The starting design is an antibody Fv that sits against an acidic helix and the neighbouring loops of its target, molybdopterin synthase subunit MoaD from Halanaerobium. All structures and binding effects here are predictions from evaluating computer-built interfaces, not measurements.

Target: MALKVKFYSLFRINLKSSGTEYELDNEITIAELIEKLDQEYDGYFTQKLLEEDRSISAGAIILVNGHNVLHLDQLETKISNQDIVTLFPPSAGG

Starting design: VH: EVQLVQSGAEVKKPGSSVKVSCKASGYTFTDYYISWVRQAPGQGLEWMGEIDTEDGTAYYAQKFQGRVTITADESTSTAYMELSSLRSEDTAVYYCARRPSINTVLDYWGQGTLVTVSS VL: NFMLTQPHSVSESPGKTVTISCTRSSGNIGIVEIQWYQQRPGSAPTTVIYRTSERPSGVPDRFSGSIDSSSNSASLTISGLKTEDEADYYCQSMTYILYVMVFGGGTKLTVL

A model of the two together, with the target as the first chain:
């Protein structure tokens, strides 16, 4: 069983990937998922999803099982195996 | 084949600055970050910062913010670390090391440069 | 702003197995890569483990790395100890959210 992470929009195009999966030992937060992704992508997800004050960038969309984390606990939203996280970067057109 | 060759040892007075060079060879310079790590006598390793050699963006450990400047010259495949307002506790061996963009390892290290700060 | 904590020293006899721990003070150790470096006196560090458990070319398979989520720690395990393994060992990780690279305090391995 795995946490599924889906890349959409410019994430999919620029990374040439539709997503990745992680087998978690325990529950993590969205902030921790971003850091885990950054390890593989040279900090790219922090760069696109977060502002310097660690707020979610305007236009970025993070979904947990189809629900926008802005309506949950934002970066402190908890996720585990079998969850589906979907990531959209801020729109840049195209 | 991959080599990082650093400038020679320096003796400095408190309040002055030091600039250490790190010349890379055997690989494409702009494909890797260059990190700077120091080690005081008998002590552990301490990260100072790094530079993205492709675009020149430098990142600094909070402890050194404002005193350290890291630069790179693509045309000579050389990175530089300048530390200002030197104090005796800055006496250390200063290493450069390269970091691939695909992970967080420092895979090759320079030989180290001893900087001694004494009155 | 986290620390990686290592024991100051460990010792063991030739042929035995030693484990060096690296405990993360805050945040989950399983979300970052852990590297291990060997440093002999007068020399620059060299990599013995990267990406938590992978060995660079030339590093013997008696060196291994692992994670223990329950203790929030990484471990370097050296089996079949040789006198040439006597060195200082450092763990290291990096976070992009804070953009900081952190080394453990180092562990002196003595082979008696």
């Amino acid at each position: 069983m795995a946490l599924k992470v889906k890349f959409y929009s410019l994430f999919r195009i620029n990374l040439k990937s539709s997503g990745t999966e992680y087998e978690l030992d325990n529950e993590i937060t969205i902030a921790e998922l971003i850091e885990k992704l950054d390890q593989e992508y040279d900090g790219y997800f922090t760069q696109k999803l977060l502002e310097e004050d660690r707020s979610i960038s305007a236009g970025a969309i993070i979904l947990v099982n189809g629900h926008n984390v802005l309506h949950l606990d934002q970066l402190e939203t908890k996720i585990s195996n079998q969850d589906i996280v979907t990531l959209f970067p801020p729109s840049a057109g195209g | 084949e991959v080599q990082l060759v650093q400038s020679g040892a320096e003796v400095k007075k408190p309040g002055s600055s030091v600039k250490v060079s790190c010349k890379a060879s055997g690989y494409t310079f702009t494909d890797y970050y260059i990190s700077w790590v120091r080690q005081a006598p008998g002590q552990g390793l301490e990260w100072m910062g790094e530079i993205d050699t492709e675009d020149g963006t430098a990142y600094y450990a909070q402890k050194f913010q404002g005193r350290v400047t890291i630069t790179a010259d693509e045309s000579t495949s050389t990175a530089y670390m300048e530390l200002s307002s030197l104090r005796s506790e800055d006496t250390a061996v200063y290493y450069c090391a390269r970091r691939p963009s695909i992970n967080t390892v420092l895979d090759y290290w320079g030989q180290g440069t001893l900087v001694t700060v004494s009155s | 702003n986290f620390m990686l904590t290592q024991p100051h020293s460990v010792s063991e006899s030739p042929g035995k197995t030693v484990t060096i721990s690296c405990t993360r003070s805050s945040g989950n150790i399983g979300i970052v890569e852990i590297q291990w470096y060997q440093q002999r006196p007068g020399s620059a560090p060299t990599t013995v483990i990267y990406r938590t458990s992978e060995r660079p070319s030339g590093v013997p398979d008696r060196f291994s790395g692992s994670i223990d989520s329950s203790s929030n720690s990484a471990s370097l395990t050296i089996s079949g100890l040789k006198t040439e393994d006597e060195a200082d060992y450092y763990c290291q990780s990096m976070t992009y959210i804070l953009y900081v690279m952190v080394f453990g305090g180092g562990t002196k391995l003595t082979v008696l």

Binder residues are marked HC (heavy chain) or LC (light chain), and unmarked residues belong to the target. Numbering is sequential along each chain.

In CDR-L1, LC Gly30 through LC Glu33 lie along the target helix at Glu32, Glu35, Lys36 and Gln39. In CDR-L3, LC Met94 through LC Ile97 meet the same helix and reach Asp42, Gly43, Leu50 and Arg54. Framework residue LC Ser69 hydrogen-bonds to Asp25, while HC Tyr33, HC Arg99 and HC Ser101 converge on Asp42.

## Variant 1

Problem: LC Ile31 rests against Glu32 and Glu35. How does LC Ile31Val rate as a change to binding?

Solution: Beneficial, the prediction says, and this becomes the working design. Valine keeps both contacts and adds Lys36, perhaps because its shorter side chain lets the loop settle closer to the helix.

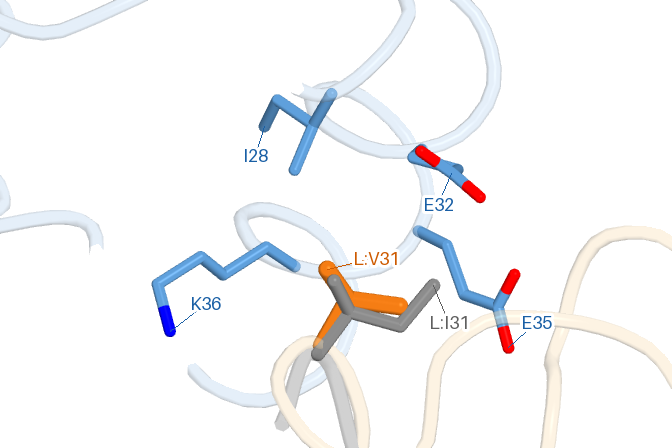
LC Ile31Val beside Glu32, Glu35 and Lys36, with the old side chain gray, the new one orange and target residues blue. Dashes in these pictures mark polar contacts in a single prediction; the text follows the consensus of the predictions, so the two can differ.

## Variant 2

Problem: HC Tyr33 and HC Ser101 contact Asp42, LC Asn28 touches Glu32, and LC Ile97 lies among Glu35, Thr46, Leu50 and Arg54. What is the verdict on HC Tyr33Gly, HC Ser101Asp, LC Asn28Asp and LC Ile97Leu together?

Solution: Unfavorable, with far weaker predicted binding. The variant cannot be placed reliably on the target. Losing an aromatic ring and bringing acids toward acids are plausible causes, though no mutation can be singled out.

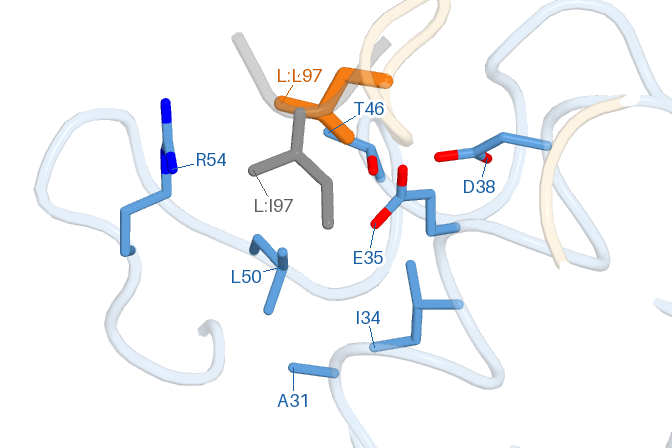
LC Ile97Leu, overlaid on the earlier design's pose, near Glu35, Thr46, Leu50 and Arg54.

## Variant 3

Problem: HC Ser101, in CDR-H3, lies against Asp42. Would HC Ser101Arg be preferred over the working design?

Solution: Yes, it is predicted to bind better and is carried forward. The arginine forms a salt bridge with Asp42, although HC Arg99 loses its own bridge and LC Tyr96 its hydrogen bond to that residue. A well-placed positive charge probably outweighs those losses.

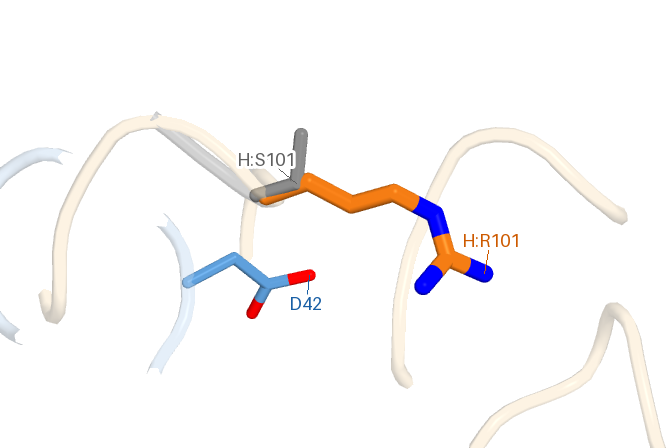
HC Ser101Arg beside target Asp42.

## Variant 4

Problem: LC Glu33 leans on Gln39 and shares a backbone hydrogen bond with it. Does LC Glu33Asp leave binding intact?

Solution: Yes, predicted binding is essentially untouched, and the working design stays. Aspartate loses the packing but keeps the backbone bond, which may matter more. Elsewhere, the Asp42 salt bridge passes from HC Arg101 to HC Arg99, and CDR-L3 gives up some contact with Glu35.

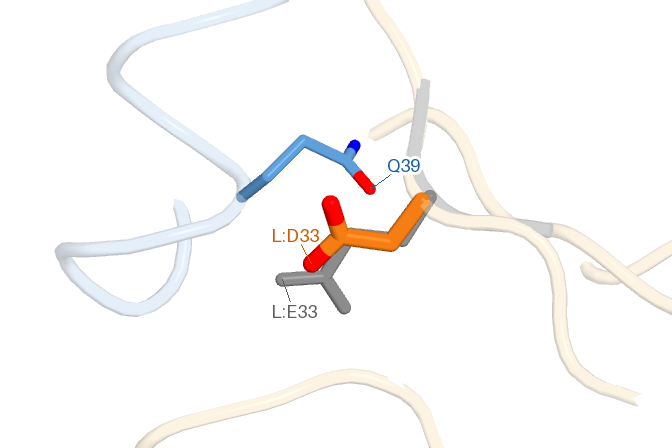
LC Glu33Asp beside target Gln39.

## Variant 5

Problem: LC Thr95, in CDR-L3, touches and hydrogen-bonds to Glu35. How does LC Thr95Lys rate?

Solution: Very harmful to predicted binding, so it is dropped. No dependable pose emerges, leaving no contacts to explain the result. Lysine's charge should suit Glu35, but its long side chain may not fit here.

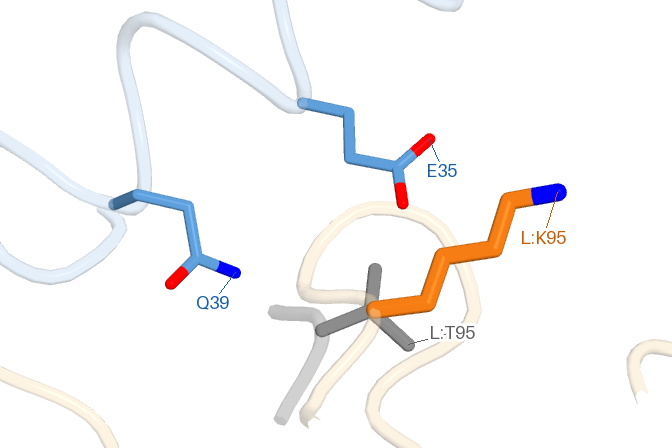
LC Thr95Lys near target Glu35 and Gln39.

## Variant 6

Problem: HC Tyr33 and HC Arg101 bond to Asp42, LC Met94 has a backbone hydrogen bond with Gln39, and LC Tyr96 covers Asp38, Asp42 and Gly43. What is the verdict on combining HC Tyr33Phe, HC Arg101His, LC Met94Asp and LC Tyr96Pro?

Solution: Unfavorable: computed binding is far weaker, and none is kept. The binder's placement becomes uncertain. The set removes a hydroxyl, a positive charge and a ring around Asp42 while adding an acid near the helix, any of which could contribute.

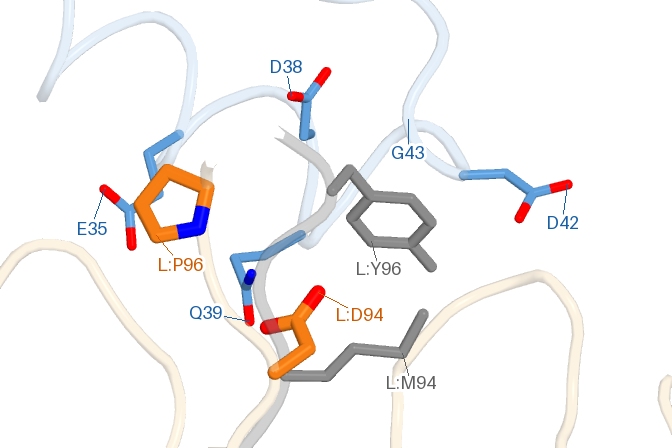
LC Tyr96Pro and LC Met94Asp, overlaid on the earlier design's pose, near Asp38, Gln39 and Asp42.

## Variant 7

Problem: HC Asp52, in CDR-H2, has no lasting target contact, and HC Ile102 only grazes Gln39 and Glu40. LC Glu33 engages Gln39, and LC Thr95 engages Glu35. Would a variant with HC Asp52Ser, HC Ile102Tyr, LC Glu33His and LC Thr95Ser be preferred?

Solution: Yes, it is expected to bind better, and all four enter the working design. HC Tyr102 lies against Tyr41 and Asp42, LC His33 adds a hydrogen bond to Glu40, and LC Ser95 retains the one to Glu35. HC Ser52 stays out of steady contact.

LC Tyr96 and LC Ile97 gain backbone hydrogen bonds to Glu35, while LC Gly30 loses its bond to Lys36 and LC Arg24 its salt bridge with Glu35. The new contacts and the removal of two acids near an acidic surface may both help, but the credit cannot be divided.

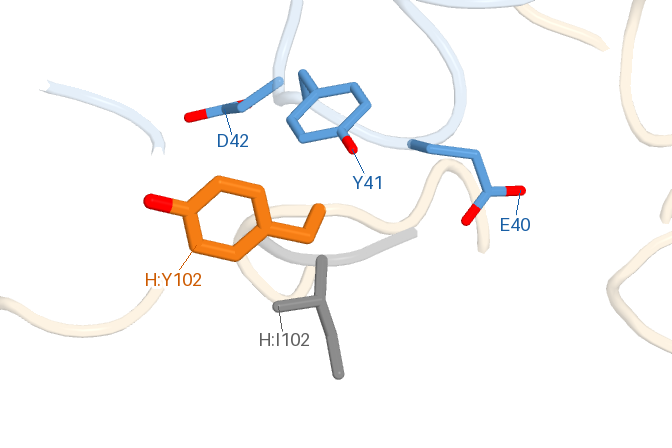
HC Ile102Tyr beside target Glu40, Tyr41 and Asp42.

## Variant 8

Problem: LC Ser95 hydrogen-bonds to Glu35. Does LC Ser95Asn leave binding intact?

Solution: Yes, modelled binding is about the same, and serine stays. Asparagine makes no consistent contact, the HC Arg101 salt bridge goes, and LC His33 and LC Arg51 lose their bonds to Glu40. New CDR-H3 contacts with Gln39, Glu40 and Asp42 may compensate.

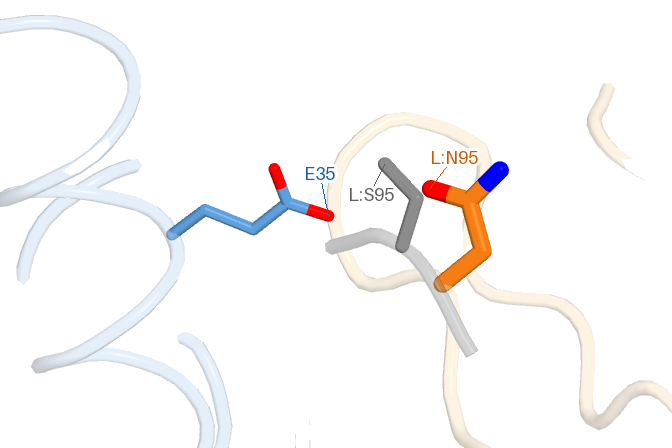
LC Ser95Asn near target Glu35.

## Variant 9

Problem: HC Tyr102 meets Tyr41 and Asp42, while LC Val31, LC Val32 and LC His33 line the helix from Glu32 to Glu40. How do HC Tyr102Thr, LC Val31Gln, LC Val32Ile and LC His33Asn rate together?

Solution: Very harmful, by prediction, and the set is discarded. LC Gln31 gains a hydrogen bond to Lys36 and LC Ile32 keeps valine's contacts, but HC Thr102 merely brushes Gln39 and LC Asn33 lacks the Glu40 bond. The CDR-L3 backbone bonds to Glu35 also vanish. Together the losses probably outweigh the gains.

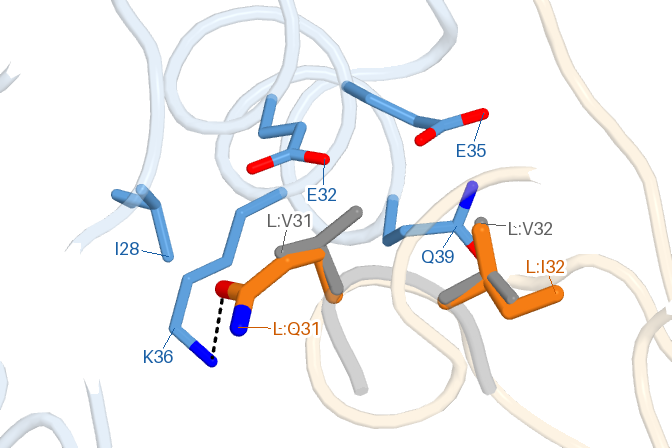
LC Val31Gln and LC Val32Ile near target Ile28, Glu32, Glu35, Lys36 and Gln39.

## Variant 10

Problem: In the current working design, HC Arg99 forms a salt bridge with Asp42. What is the verdict on HC Arg99Leu?

Solution: Unfavorable, with weaker predicted binding, so arginine remains. Leucine has no stable hold on the target. HC Arg101 gains contact with Asp42, but LC His33 loses its bond to Glu40 and LC Tyr96 its bond to Glu35. A positive charge near this acidic patch likely helps even when its salt bridge comes and goes.

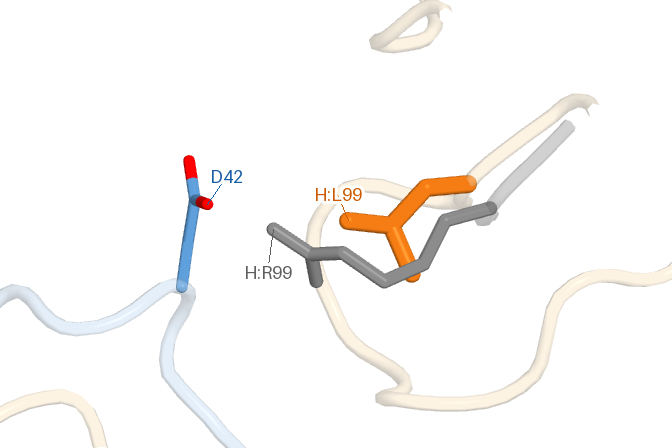
HC Arg99Leu near target Asp42.

## Variant 11

Problem: LC Val32 sits against Glu35 and Gln39. Would LC Val32Glu be preferred over the working design?

Solution: No; neither is predicted to bind better, and valine stays. Glutamate keeps both contacts but puts a negative charge close to Glu35. Added light-chain contacts with Asp25, Glu32 and Lys36 may offset the repulsion.

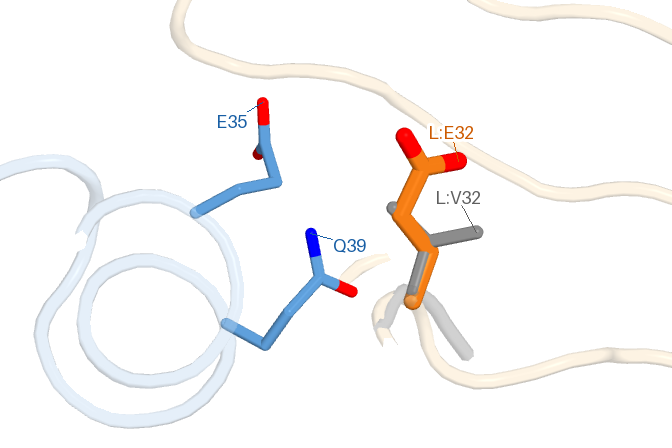
LC Val32Glu beside target Glu35 and Gln39.

## Variant 12

Problem: HC Tyr102, in CDR-H3, rests on Tyr41 and Asp42. Does HC Tyr102Pro leave binding intact?

Solution: Yes, computed binding hardly moves, and the working design is unchanged. Proline touches the same residues plus Glu40, and HC Arg101 adds packing against Asp42. This suggests that the position can do its job without an aromatic ring.

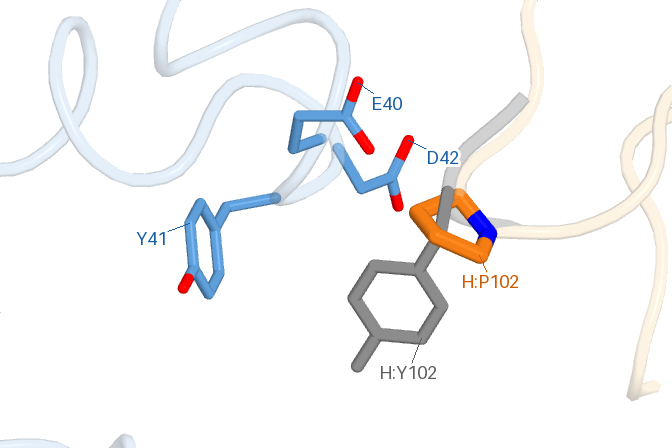
HC Tyr102Pro beside target Glu40, Tyr41 and Asp42.

## Variant 13

Problem: HC Arg101 pairs with Asp42, LC Asn28 touches Glu32, LC Gly30 skims Lys36, and LC Ser95 bonds to Glu35. How do HC Arg101Ile, LC Asn28His, LC Gly30Arg and LC Ser95Tyr rate together?

Solution: Very harmful to expected binding, and none is retained. LC His28 hydrogen-bonds to Glu32 and LC Arg30 makes a backbone bond with Lys36, but HC Ile101 scarcely reaches Asp42. LC Tyr95 presses on Glu35 without a hydrogen bond, and the neighbouring backbone bonds to Glu35 disappear. Lost charge and a crowded CDR-L3 may share the blame.

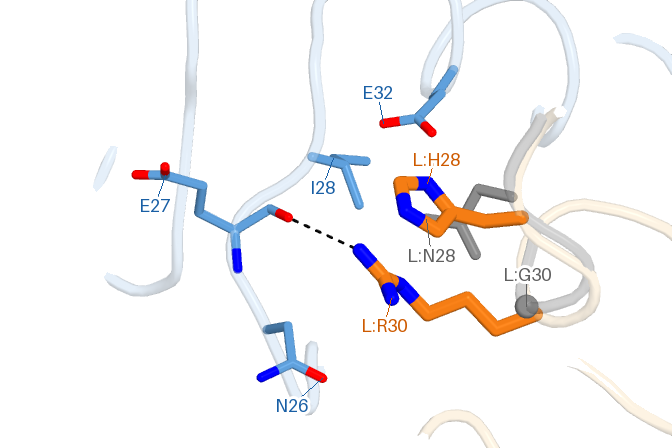
LC Gly30Arg and LC Asn28His near target Asn26, Glu27, Ile28 and Glu32.

## Variant 14

Problem: LC Tyr96 spans Asp38, Asp42 and Gly43, and its backbone bonds to Glu35. What is the verdict on LC Tyr96Gln?

Solution: Unfavorable: predicted binding is far weaker, so tyrosine stays. Glutamine keeps only the Asp38 contact. LC Ile97 also loses its backbone bond to Glu35, and LC Leu98 leaves Arg54. The broad ring probably both covers the target and braces the loop.

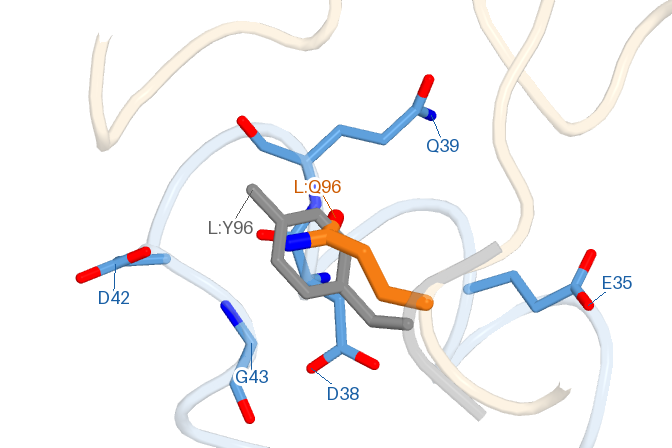
LC Tyr96Gln near target Glu35, Asp38, Asp42 and Gly43.

## Variant 15

Problem: LC Ser95 offers Glu35 a hydrogen bond. Would LC Ser95Gly be preferred for engaging the target?

Solution: No, the working design is predicted to bind better and is kept. Glycine has no persistent contact, the adjacent backbone bonds to Glu35 go, and LC Ile97 leaves Ile34. Asparagine also gives up serine's bond, yet without a net penalty, so the likelier cause is that glycine loosens the loop.

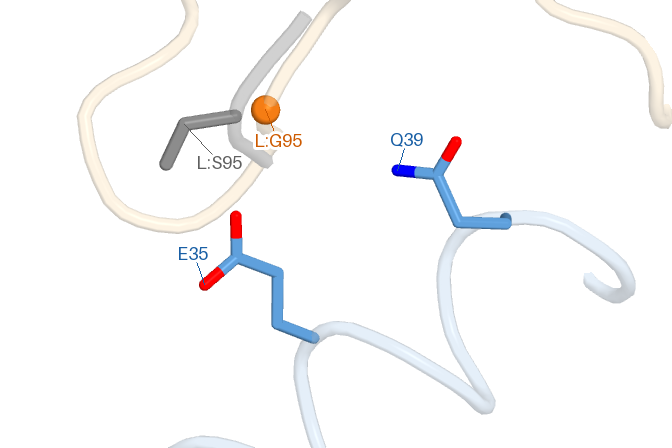
LC Ser95Gly near target Glu35 and Gln39.

## Variant 16

Problem: HC Tyr33 bonds to Asp42, LC Gly30 grazes Lys36, LC Val32 touches Glu35 and Gln39, and LC Ser95 bonds to Glu35. Do HC Tyr33Arg, LC Gly30Ala, LC Val32Pro and LC Ser95Lys together leave binding intact?

Solution: No, they severely impair predicted binding and are set aside. The complex has no trustworthy arrangement from which to read contacts. LC Lys95 is a suspect, given its effect alone in variant 5, but the other mutations may contribute.

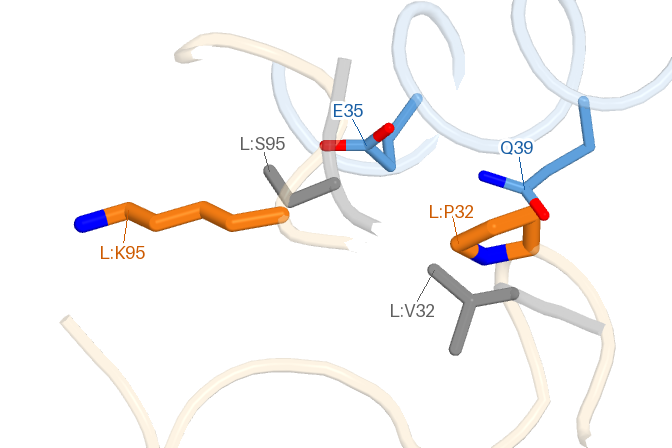
LC Val32Pro and LC Ser95Lys, overlaid on the earlier design's pose, near Glu35 and Gln39.

## What the target wants

The best design overall is variant 7, predicted to bind far better than the start. It carries HC Asp52Ser, HC Ser101Arg, HC Ile102Tyr, LC Ile31Val, LC Glu33His and LC Thr95Ser.

Final design: VH: EVQLVQSGAEVKKPGSSVKVSCKASGYTFTDYYISWVRQAPGQGLEWMGEISTEDGTAYYAQKFQGRVTITADESTSTAYMELSSLRSEDTAVYYCARRPRYNTVLDYWGQGTLVTVSS VL: NFMLTQPHSVSESPGKTVTISCTRSSGNIGVVHIQWYQQRPGSAPTTVIYRTSERPSGVPDRFSGSIDSSSNSASLTISGLKTEDEADYYCQSMSYILYVMVFGGGTKLTVL

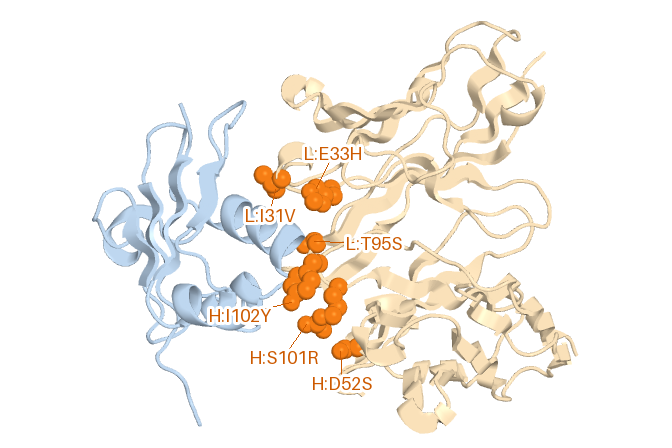
The final complex, with the target pale blue, the binder pale orange and side chains that differ from the start as orange spheres.

Around Asp42, the predictions favor arginine at both HC 99 and HC 101, together with the ring of LC Tyr96. HC Tyr33 adds a hydrogen bond there, although it is never changed alone, and HC 102 accepts either tyrosine or proline.

Along the helix, they favor valine over isoleucine at LC 31 and a small polar residue at LC 95, with the backbone of LC Tyr96 and LC Ile97 bonded to Glu35. LC 32 tolerates glutamate as well as valine. LC 33 keeps its backbone bond with Gln39 across several side chains, and histidine there also reaches Glu40.

The predictions argue against lysine or glycine at LC 95, trading the LC Tyr96 ring for glutamine, and removing positive charge near Asp42. Even on this acidic surface, a basic side chain appears to help only where it fits.